Engineer: The target is NH(3)-dependent NAD(+) synthetase (nadE) from Coprothermobacter proteolyticus: MNTAMEETQRIEQFLRKALVSERKHGYLIGVSGGLDSAVVLKLLVQAVGKENVLGLILPDRDTEKKSTTLARSLLEQEKVPYKVISMTPLLRHLGVYKDMPLFLLPTRGLKESIVRRFYNDYTKKLNKPVFFAQWEEPPTQLPYFYEGIAYYRIKHRVRMATLYYYAEKNDYLLVGCTNLSERLIGFYVKYGDDVCDVAPIAHLYKTEVRQLSEYLSVPEDIRNRPPSPDLIPGITDEYSLGINYETLDQILAGLEEGKTAEDLKQLFPADIVELVINQVKFTQKLEGKPYMLKRA

The starting binder is a nanobody: DVQLVESGGGLVQPGGSLRLSCAASGRTFSEYAVGWFRQAPGKEREFIGAISYSGDSIYYAVSEKGRFTISRDNSKNTLYLQMNSLRPEDTAVYYCAAEPGWYDLEDSSEYDYWGQGTLVTVSS

Predicted starting complex, target first:
């Protein structure tokens, strides 16, 4: 990564150029209360002005209250117009909440405890963290395995549909907040949070986004939060991955520099290195295109 | 929007019974969980219990030892709190409140809509 100042200037020019190229009036952004969307929001305001940015906060039943509070506070601080739109009625109408019987558990603490028990059981039975198991091996007969996958993925897809609806109503481009770490290991939902018109931090590792957040003066309470998709009670990014971002990004950066698996296993546990390398290879298959026949 | 109106409060002697009502307007029974809270003078608001938007699930605070029963009347969009074996410690303003999901029923900050409250006094 260039210096934070140079990288900020680069991204700002990219954002301005995209508006001109696409003949659009501004940017729509989903603000989650997490680090990546906060960094992108700051970049947008600096690039095109707060009056040309519209924020959406899209909580559902399982969204941590703190996430919505932080997202709202940031948008107010930046003086960016925004709307809060609950996804809960739409997800309930689709039947999503009945597929995962979390509604039988009366408190967040109970929901988190049960979810973590299922994740721990899956990790033991699949002999790897749940995130990696869902991509590499056929599922075993585990209760709620496919329901859990559908549960969290549909939330991203409903959010994507809502984001594009508001972008089109305003003749705005949709900006995405996916970073390079997430892209390389497939830590996103296909046809969900990976879909956008402009992706200004897709070239930066998570740890580089953190560095940029300090330069951009993102509030410390956002910068210090554990990364979380905030879709299932009790599950952070690093809990699902079984790896912290510092370690993940060092392995990914080592691969970018041409280090071999053997080189990396001298620095990191061999099983972790193999999981990451295999996942990077697998992620190359997560193209957003349907299989198509060539014209004869 | 949702509006909630409690009724049925009043003065009752220790050991007596009282039934509170919560009349809902709007879409509360089809979209929101509805809960009962109370607040005694000088104390924090206390969760009593809640019923799901479908009516299929009812949850009571652990501190409620079976003296209170939550029920509903679907034809009238009304929630009830039946209180039996009342004690002076039950003296409080009782509120019904609506929460958009079955997420964290005991956390009053999760409830978007509140009634004005109805006073229950248990005194000899």
């Amino acid at each position: 990564m260039n210096t934070a100042m140079e990288e900020t200037q680069r991204i700002e020019q990219f954002l301005r150029k995209a508006l001109v190229s696409e003949r659009k009036h501004g940017y729509l952004i989903g603000v989650s209360g997490g680090l990546d969307s906060a960094v992108v929001l700051k970049l947008l305001v600096q690039a095109v002005g707060k009056e040309n940015v519209l924020g959406l906060i899209l909580p559902d039943r399982d969204t941590e209250k703190k996430s919505t509070t932080l997202a709202r506070s940031l948008l107010e601080q930046e003086k960016v117009p925004y709307k809060v739109i609950s996804m809960t009625p739409l997800l309930r109408h689709l039947g999503v909440y009945k597929d995962m019987p979390l509604f039988l558990l009366p408190t967040r603490g109970l929901k988190e405890s049960i979810v973590r028990r299922f994740y721990n059981d899956y990790t033991k039975k699949l002999n790897k963290p749940v995130f990696f198991a869902q991509w590499e091996e056929p599922p075993t007969q585990l209760p709620y395995f496919y329901e859990g996958i559908a549960y969290y993925r549909i939330k991203h897809r409903v959010r994507m549909a809502t984001l594009y609806y508001y972008a089109e109503k305003n003749d705005y481009l949709l900006v995405g907040c996916t970073n390079l770490s997430e892209r390389l290991i497939g830590f996103y939902v296909k046809y969900g949070d990976d879909v956008c018109d402009v992706a200004p931090i897709a070239h930066l590792y998570k740890t580089e986004v953190r560095q940029l957040s300090e330069y951009l003066s993102v509030p410390e309470d956002i910068r210090n939060r554990p990364p979380s998709p905030d879709l299932i009670p009790g599950i952070t990014d690093e809990y699902s991955l079984g790896i912290n971002y510092e370690t993940l990004d060092q392995i990914l950066a080592g691969l970018e520099e041409g280090k071999t698996a053997e080189d990396l296993k001298q620095l990191f546990p061999a099983d972790i290195v193999e999981l990451v390398i295999n996942q990077v290879k697998f992620t190359q298959k997560l193209e957003g295109k349907p299989y198509m026949l060539k014209r004869a | 929007d949702v509006q909630l109106v409690e009724s049925g409060g009043g003065l009752v002697q220790p050991g007596g019974s009282l039934r509170l009502s919560c009349a809902a307007s709007g879409r509360t029974f089809s979209e929101y969980a509805v809960g009962w809270f109370r607040q005694a003078p000088g104390k924090e608001r206390e969760f009593i219990g809640a019923i799901s938007y479908s009516g299929d699930s009812i949850y009571y605070a652990v501190s409620e030892k079976g003296r209170f029963t939550i029920s509903r009347d679907n034809s009238k969009n009304t929630l009830y709190l039946q209180m039996n074996s009342l004690r002076p410690e039950d003296t409080a303003v009782y509120y019904c409140a609506a929460e958009p999901g079955w997420y964290d029923l005991e956390d009053s900050s999760e409830y978007d809509y509140w009634g004005q409250g109805t006073l229950v006094t248990v005194s000899s």

How does it sit on the target?

Analyst: It has no reliable placement. All structures and outcomes here are computed predictions, and real binding may differ. Residues are numbered sequentially along each chain, without an antibody numbering scheme.

Engineer: Call the best design so far the template. What does W102L+Y103Q do in the binder's CDR3?

Analyst: It is predicted to make no difference, so the template stays. Trading two aromatic rings for leucine and glutamine leaves the binder just as unsettled, with no dependable contacts to compare.

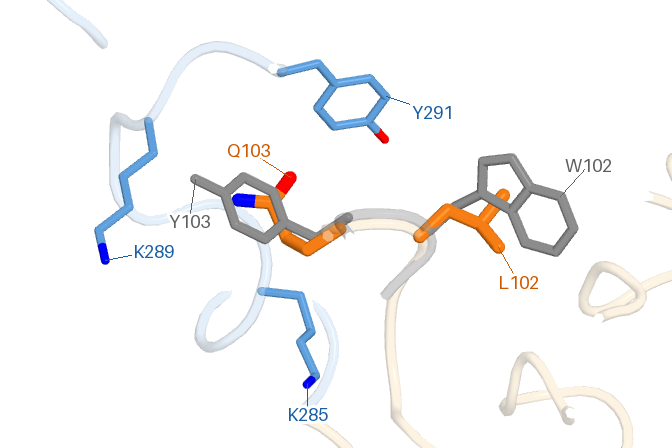
W102L+Y103Q is shown with the old binder laid onto the new pose, old side chains in gray, new ones in orange, and target K285, K289 and Y291 in blue. The close-ups each come from a single predicted structure, whose polar contacts are dashed; the text follows the consensus of the predictions, so the two can differ.

Engineer: What about I58T+Y59D in CDR2?

Analyst: The predicted effect is neutral, and neither replacement is kept. Both positions become smaller and more polar, but the binder still finds no definite site.

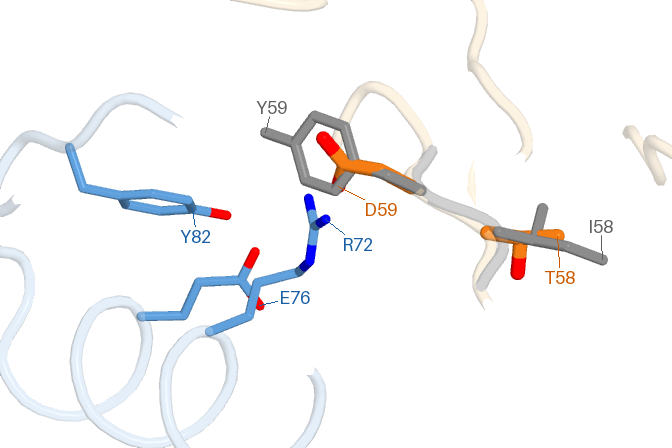
I58T+Y59D is shown with target R72, E76 and Y82.

Engineer: And I58T+E106Y?

Analyst: This is predicted to leave the design equally poor, and it is dropped. An aromatic ring in place of a CDR3 acid, alongside the threonine, produces no trustworthy interface.

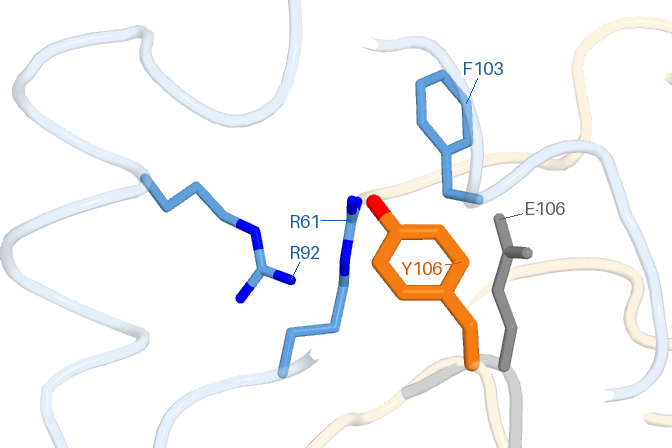
E106Y appears with target R61, R92 and F103.

Engineer: How does I58T+E106T fare?

Analyst: It is predicted to be neither helpful nor harmful. A small polar side chain at binder position 106 settles the placement no better than tyrosine, so the starting design remains the template.

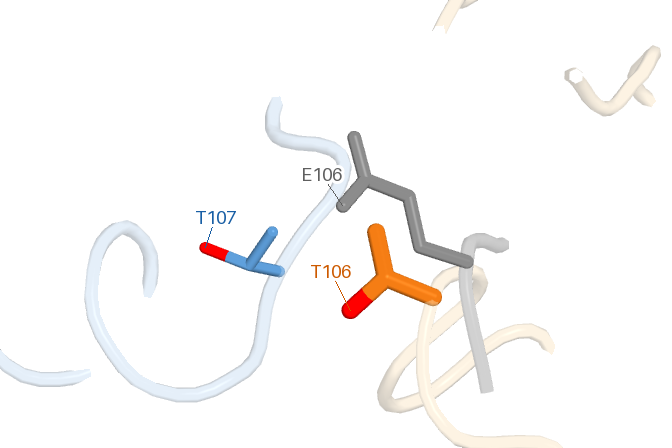
E106T is drawn with target T107.

Engineer: What happens with A33S+I58T?

Analyst: The pair is predicted to be very helpful and becomes the template. The binder now has a defined position, with its Y103 resting against target L54 and K83 and hydrogen bonding to target N170. Yet neither S33 in CDR1 nor T58 in CDR2 keeps contact with the target. Their new hydroxyls might influence loop shape, but the contacts don't explain the gain, and neither replacement is tested alone.

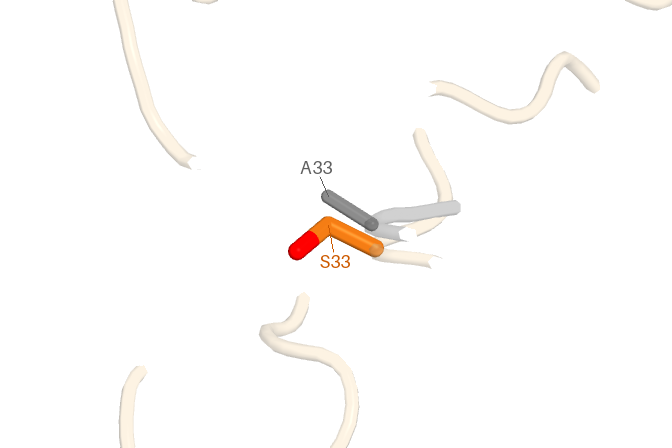
A33S is shown with no target residue near enough to draw.

Engineer: From that template, what does S33A+Y103I do?

Analyst: It is predicted to be very harmful and is discarded. The binder loses its defined position. Isoleucine lacks the ring that lies against target L54 and K83 and the hydroxyl available for hydrogen bonding. That plausibly matters, but position 33 changes too, so the blame can't be divided.

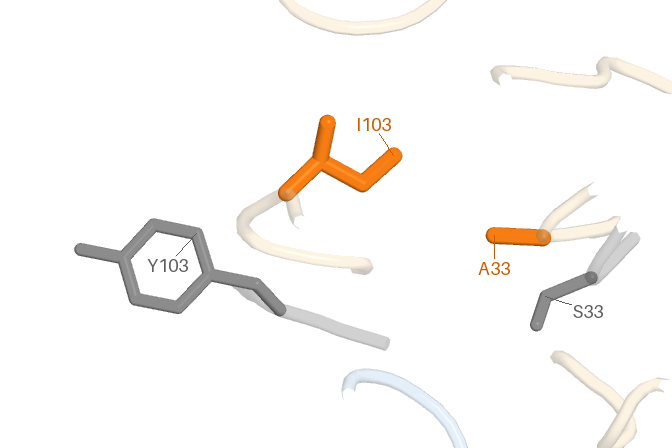
S33A+Y103I is shown with no target residue in drawing range.

Engineer: And R27S+S33A, both in CDR1?

Analyst: A strongly harmful effect is predicted, so the template holds. The binder gives up a positive charge and its placement becomes uncertain. Neither old residue steadily touches the target, so contacts offer no explanation.

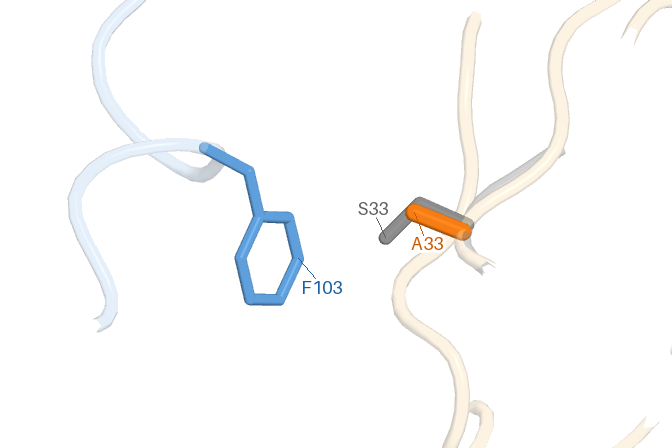
S33A appears with target F103.

Engineer: What about S33A+D56R?

Analyst: This round is predicted to be very harmful too, and is not kept. Binder D56 in CDR2 only grazes target E76. Arginine might seem a natural partner for that acid, but the combination yields no reliable arrangement in which to see such a pairing.

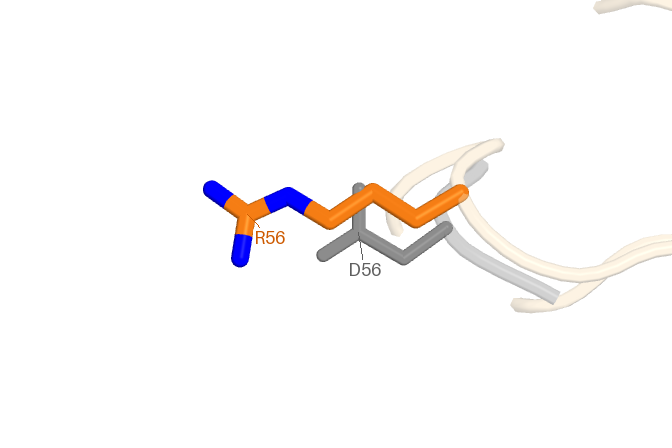
D56R is shown without target residues, none being close enough.

Engineer: How about S33A+V34M?

Analyst: It is predicted to be severely harmful, leaving the template unchanged. Neither CDR1 residue holds a target contact beforehand, yet the defined placement disappears. The longer methionine could disturb the nanobody's own packing, though that is only an inference.

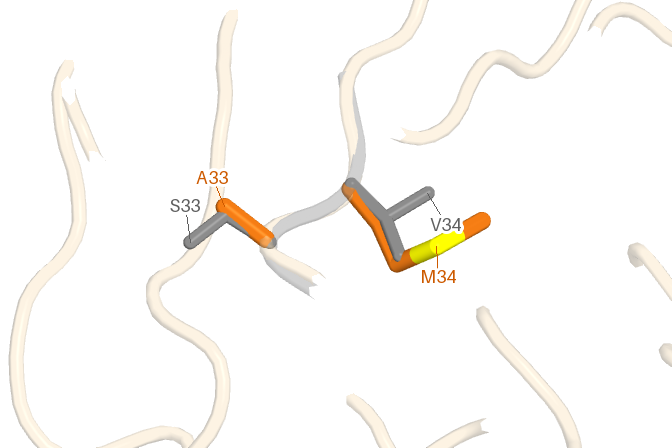
S33A+V34M is drawn with no target residue nearby.

Engineer: And S33A+S57I?

Analyst: Again the prediction is very harmful, and the pair is dropped. Binder S57 in CDR2 brushes target K79. With a bulkier, nonpolar isoleucine there and alanine at 33, the binder has no convincing position.

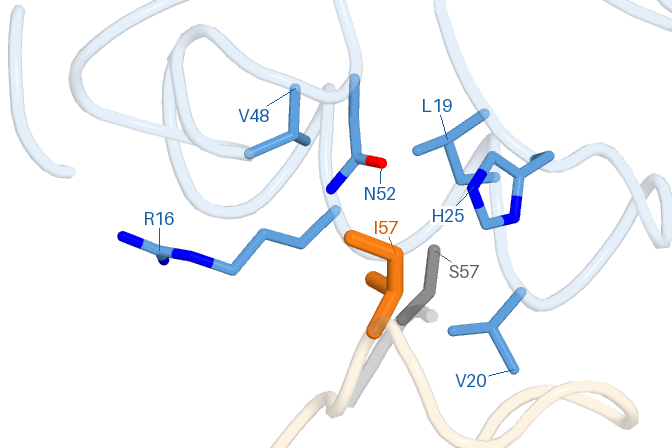
S57I is shown with target R16, L19, V20, H25, V48 and N52.

Engineer: What does S33A+D112E give?

Analyst: It is predicted to be helpful, and both replacements enter the template. Binder position 112 in CDR3 keeps its negative charge on a longer side chain. Neither position has a steady target contact before or after, so the cause is unclear. Serine at 33 is evidently dispensable here, which cautions against blaming the earlier losses on alanine alone.

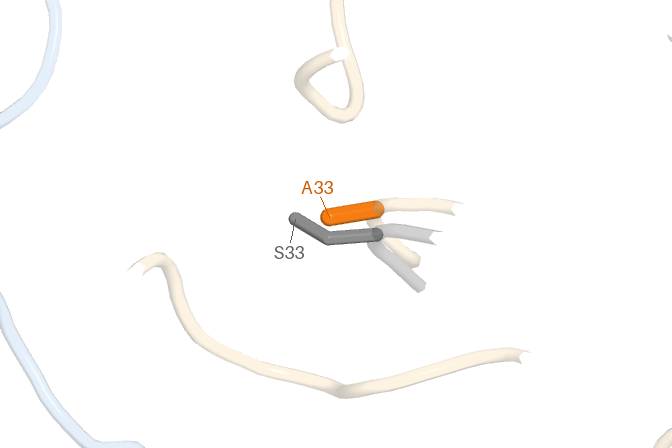
S33A is pictured with no target residue close enough to include.

Engineer: What about S30D+D56G+E99Q, one in each CDR?

Analyst: Together they are predicted to be helpful, and all are carried forward. In the outgoing template, binder D56 puts its negative charge near target E76, whereas glycine only skims that residue. Binder positions 30 and 99 have no lasting target contact either way, and binder Y103 loses its hydrogen bond to target N170. Removing the short aspartate may suit this spot, but the gain belongs to the three replacements together.

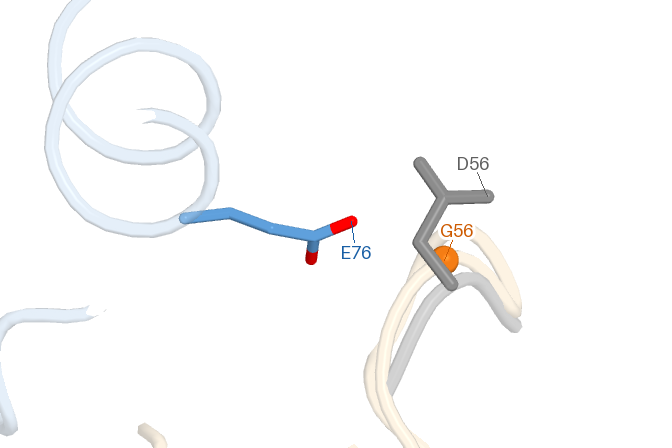
D56G is drawn with target E76.

Engineer: How does S54K fare alone?

Analyst: It is predicted to be very harmful, so serine stays. Binder S54 in CDR2 hydrogen bonds to target E76, and with lysine the binder no longer sits reliably anywhere. Although lysine's charge complements the acid, the site probably needs a short hydrogen bond donor and accommodates a long side chain poorly.

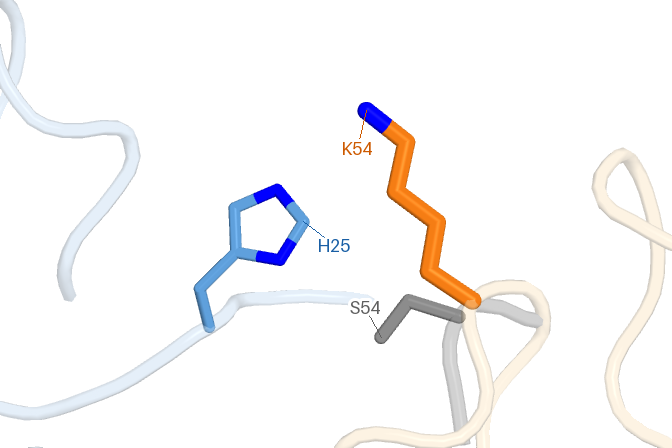
S54K appears with target H25.

Engineer: And E112K?

Analyst: This charge reversal is predicted to be highly harmful and is rejected. Binder E112 has no steady target contact, yet lysine there unsettles the whole placement. The acid may support the shape of CDR3, or suit a target patch containing K65, R72 and K83, but direct contacts establish neither idea.

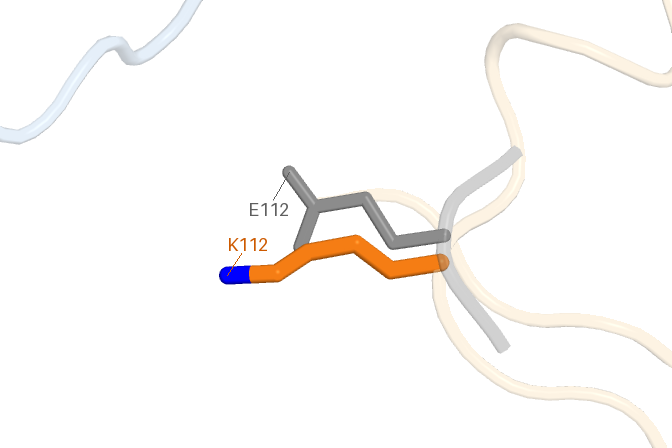
E112K is shown with no target residue within drawing distance.

Engineer: What does P100E do in CDR3?

Analyst: It is predicted to be harmless but no real improvement, so the template keeps proline. Binder P100 lies against target V84 and hydrogen bonds through its backbone to target R72. Glutamate still packs against V84, adds a backbone-to-backbone hydrogen bond with it, and forms a salt bridge with R72.

Meanwhile, binder E31 gains packing and a salt bridge with target R72, but loses its backbone hydrogen bond to that residue and its salt bridge with target K65. Binder Y53 also loses a hydrogen bond to the backbone of target S73. The gains and losses appear to cancel.

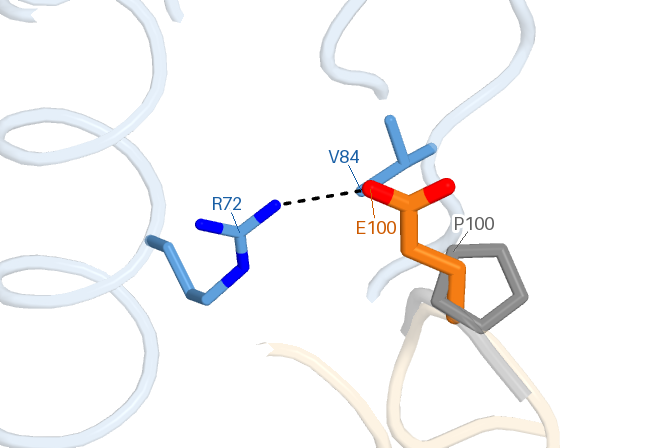
P100E is shown with target R72 and V84.

Engineer: What about G56E?

Analyst: It is predicted to be slightly helpful and joins the template. Where glycine scarcely reaches target E76, glutamate brings a like charge close to it, so the contacts don't explain the gain. The longer side chain may position its charge more freely than aspartate can. This also weakens simple charge relief as an explanation for the round containing D56G.

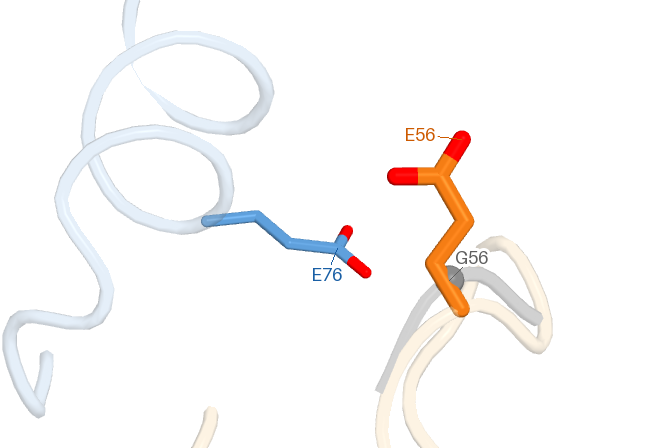
G56E is drawn with target E76.

Engineer: Which design is best overall?

Analyst: It is the starting nanobody with S30D+D56E+I58T+E99Q+D112E: DVQLVESGGGLVQPGGSLRLSCAASGRTFDEYAVGWFRQAPGKEREFIGAISYSGESTYYAVSEKGRFTISRDNSKNTLYLQMNSLRPEDTAVYYCAAQPGWYDLEDSSEYEYWGQGTLVTVSS

It is predicted to be far better than the start, with moderate confidence in its interface.

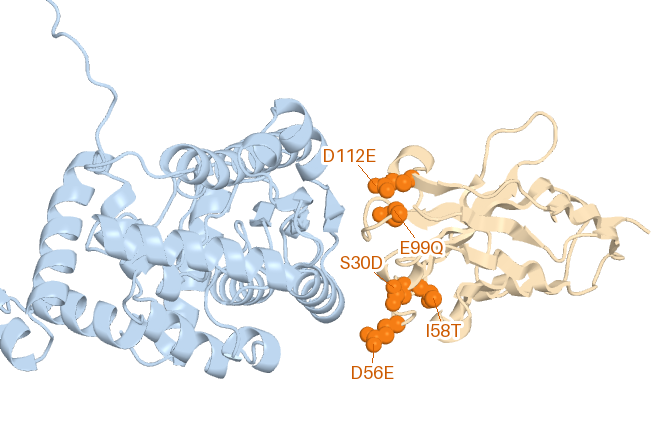
The whole final complex is shown with the target in pale blue, the binder in pale orange, and side chains that differ from the start as orange spheres.

Engineer: So what does this target want from a binder?

Analyst: The predictions favor small hydroxyl side chains at binder S52 and S54, hydrogen bonding to target E76, with aromatic Y53 lying against target R72 and E76. In CDR3, binder P100 meets target R72 and V84, and glutamate serves about equally well. Binder W102 packs against target Y82 and pairs with its backbone, while binder Y103 covers target L54 and K83 and again hydrogen bonds to N170 in the final design. Acids at binder E31 and E110 form salt bridges with target K65 and K83, respectively. Most of these preferences are read from the modelled contacts, without a single replacement to test them.

The predictions also favor keeping an acid at binder position 112, despite its lack of steady contact, and slightly prefer glutamate to glycine at 56. They argue against lysine at 54 or 112 and, less certainly, against losing the tyrosine at 103. Near target E76, they give no support for choosing side chains by opposite charge alone.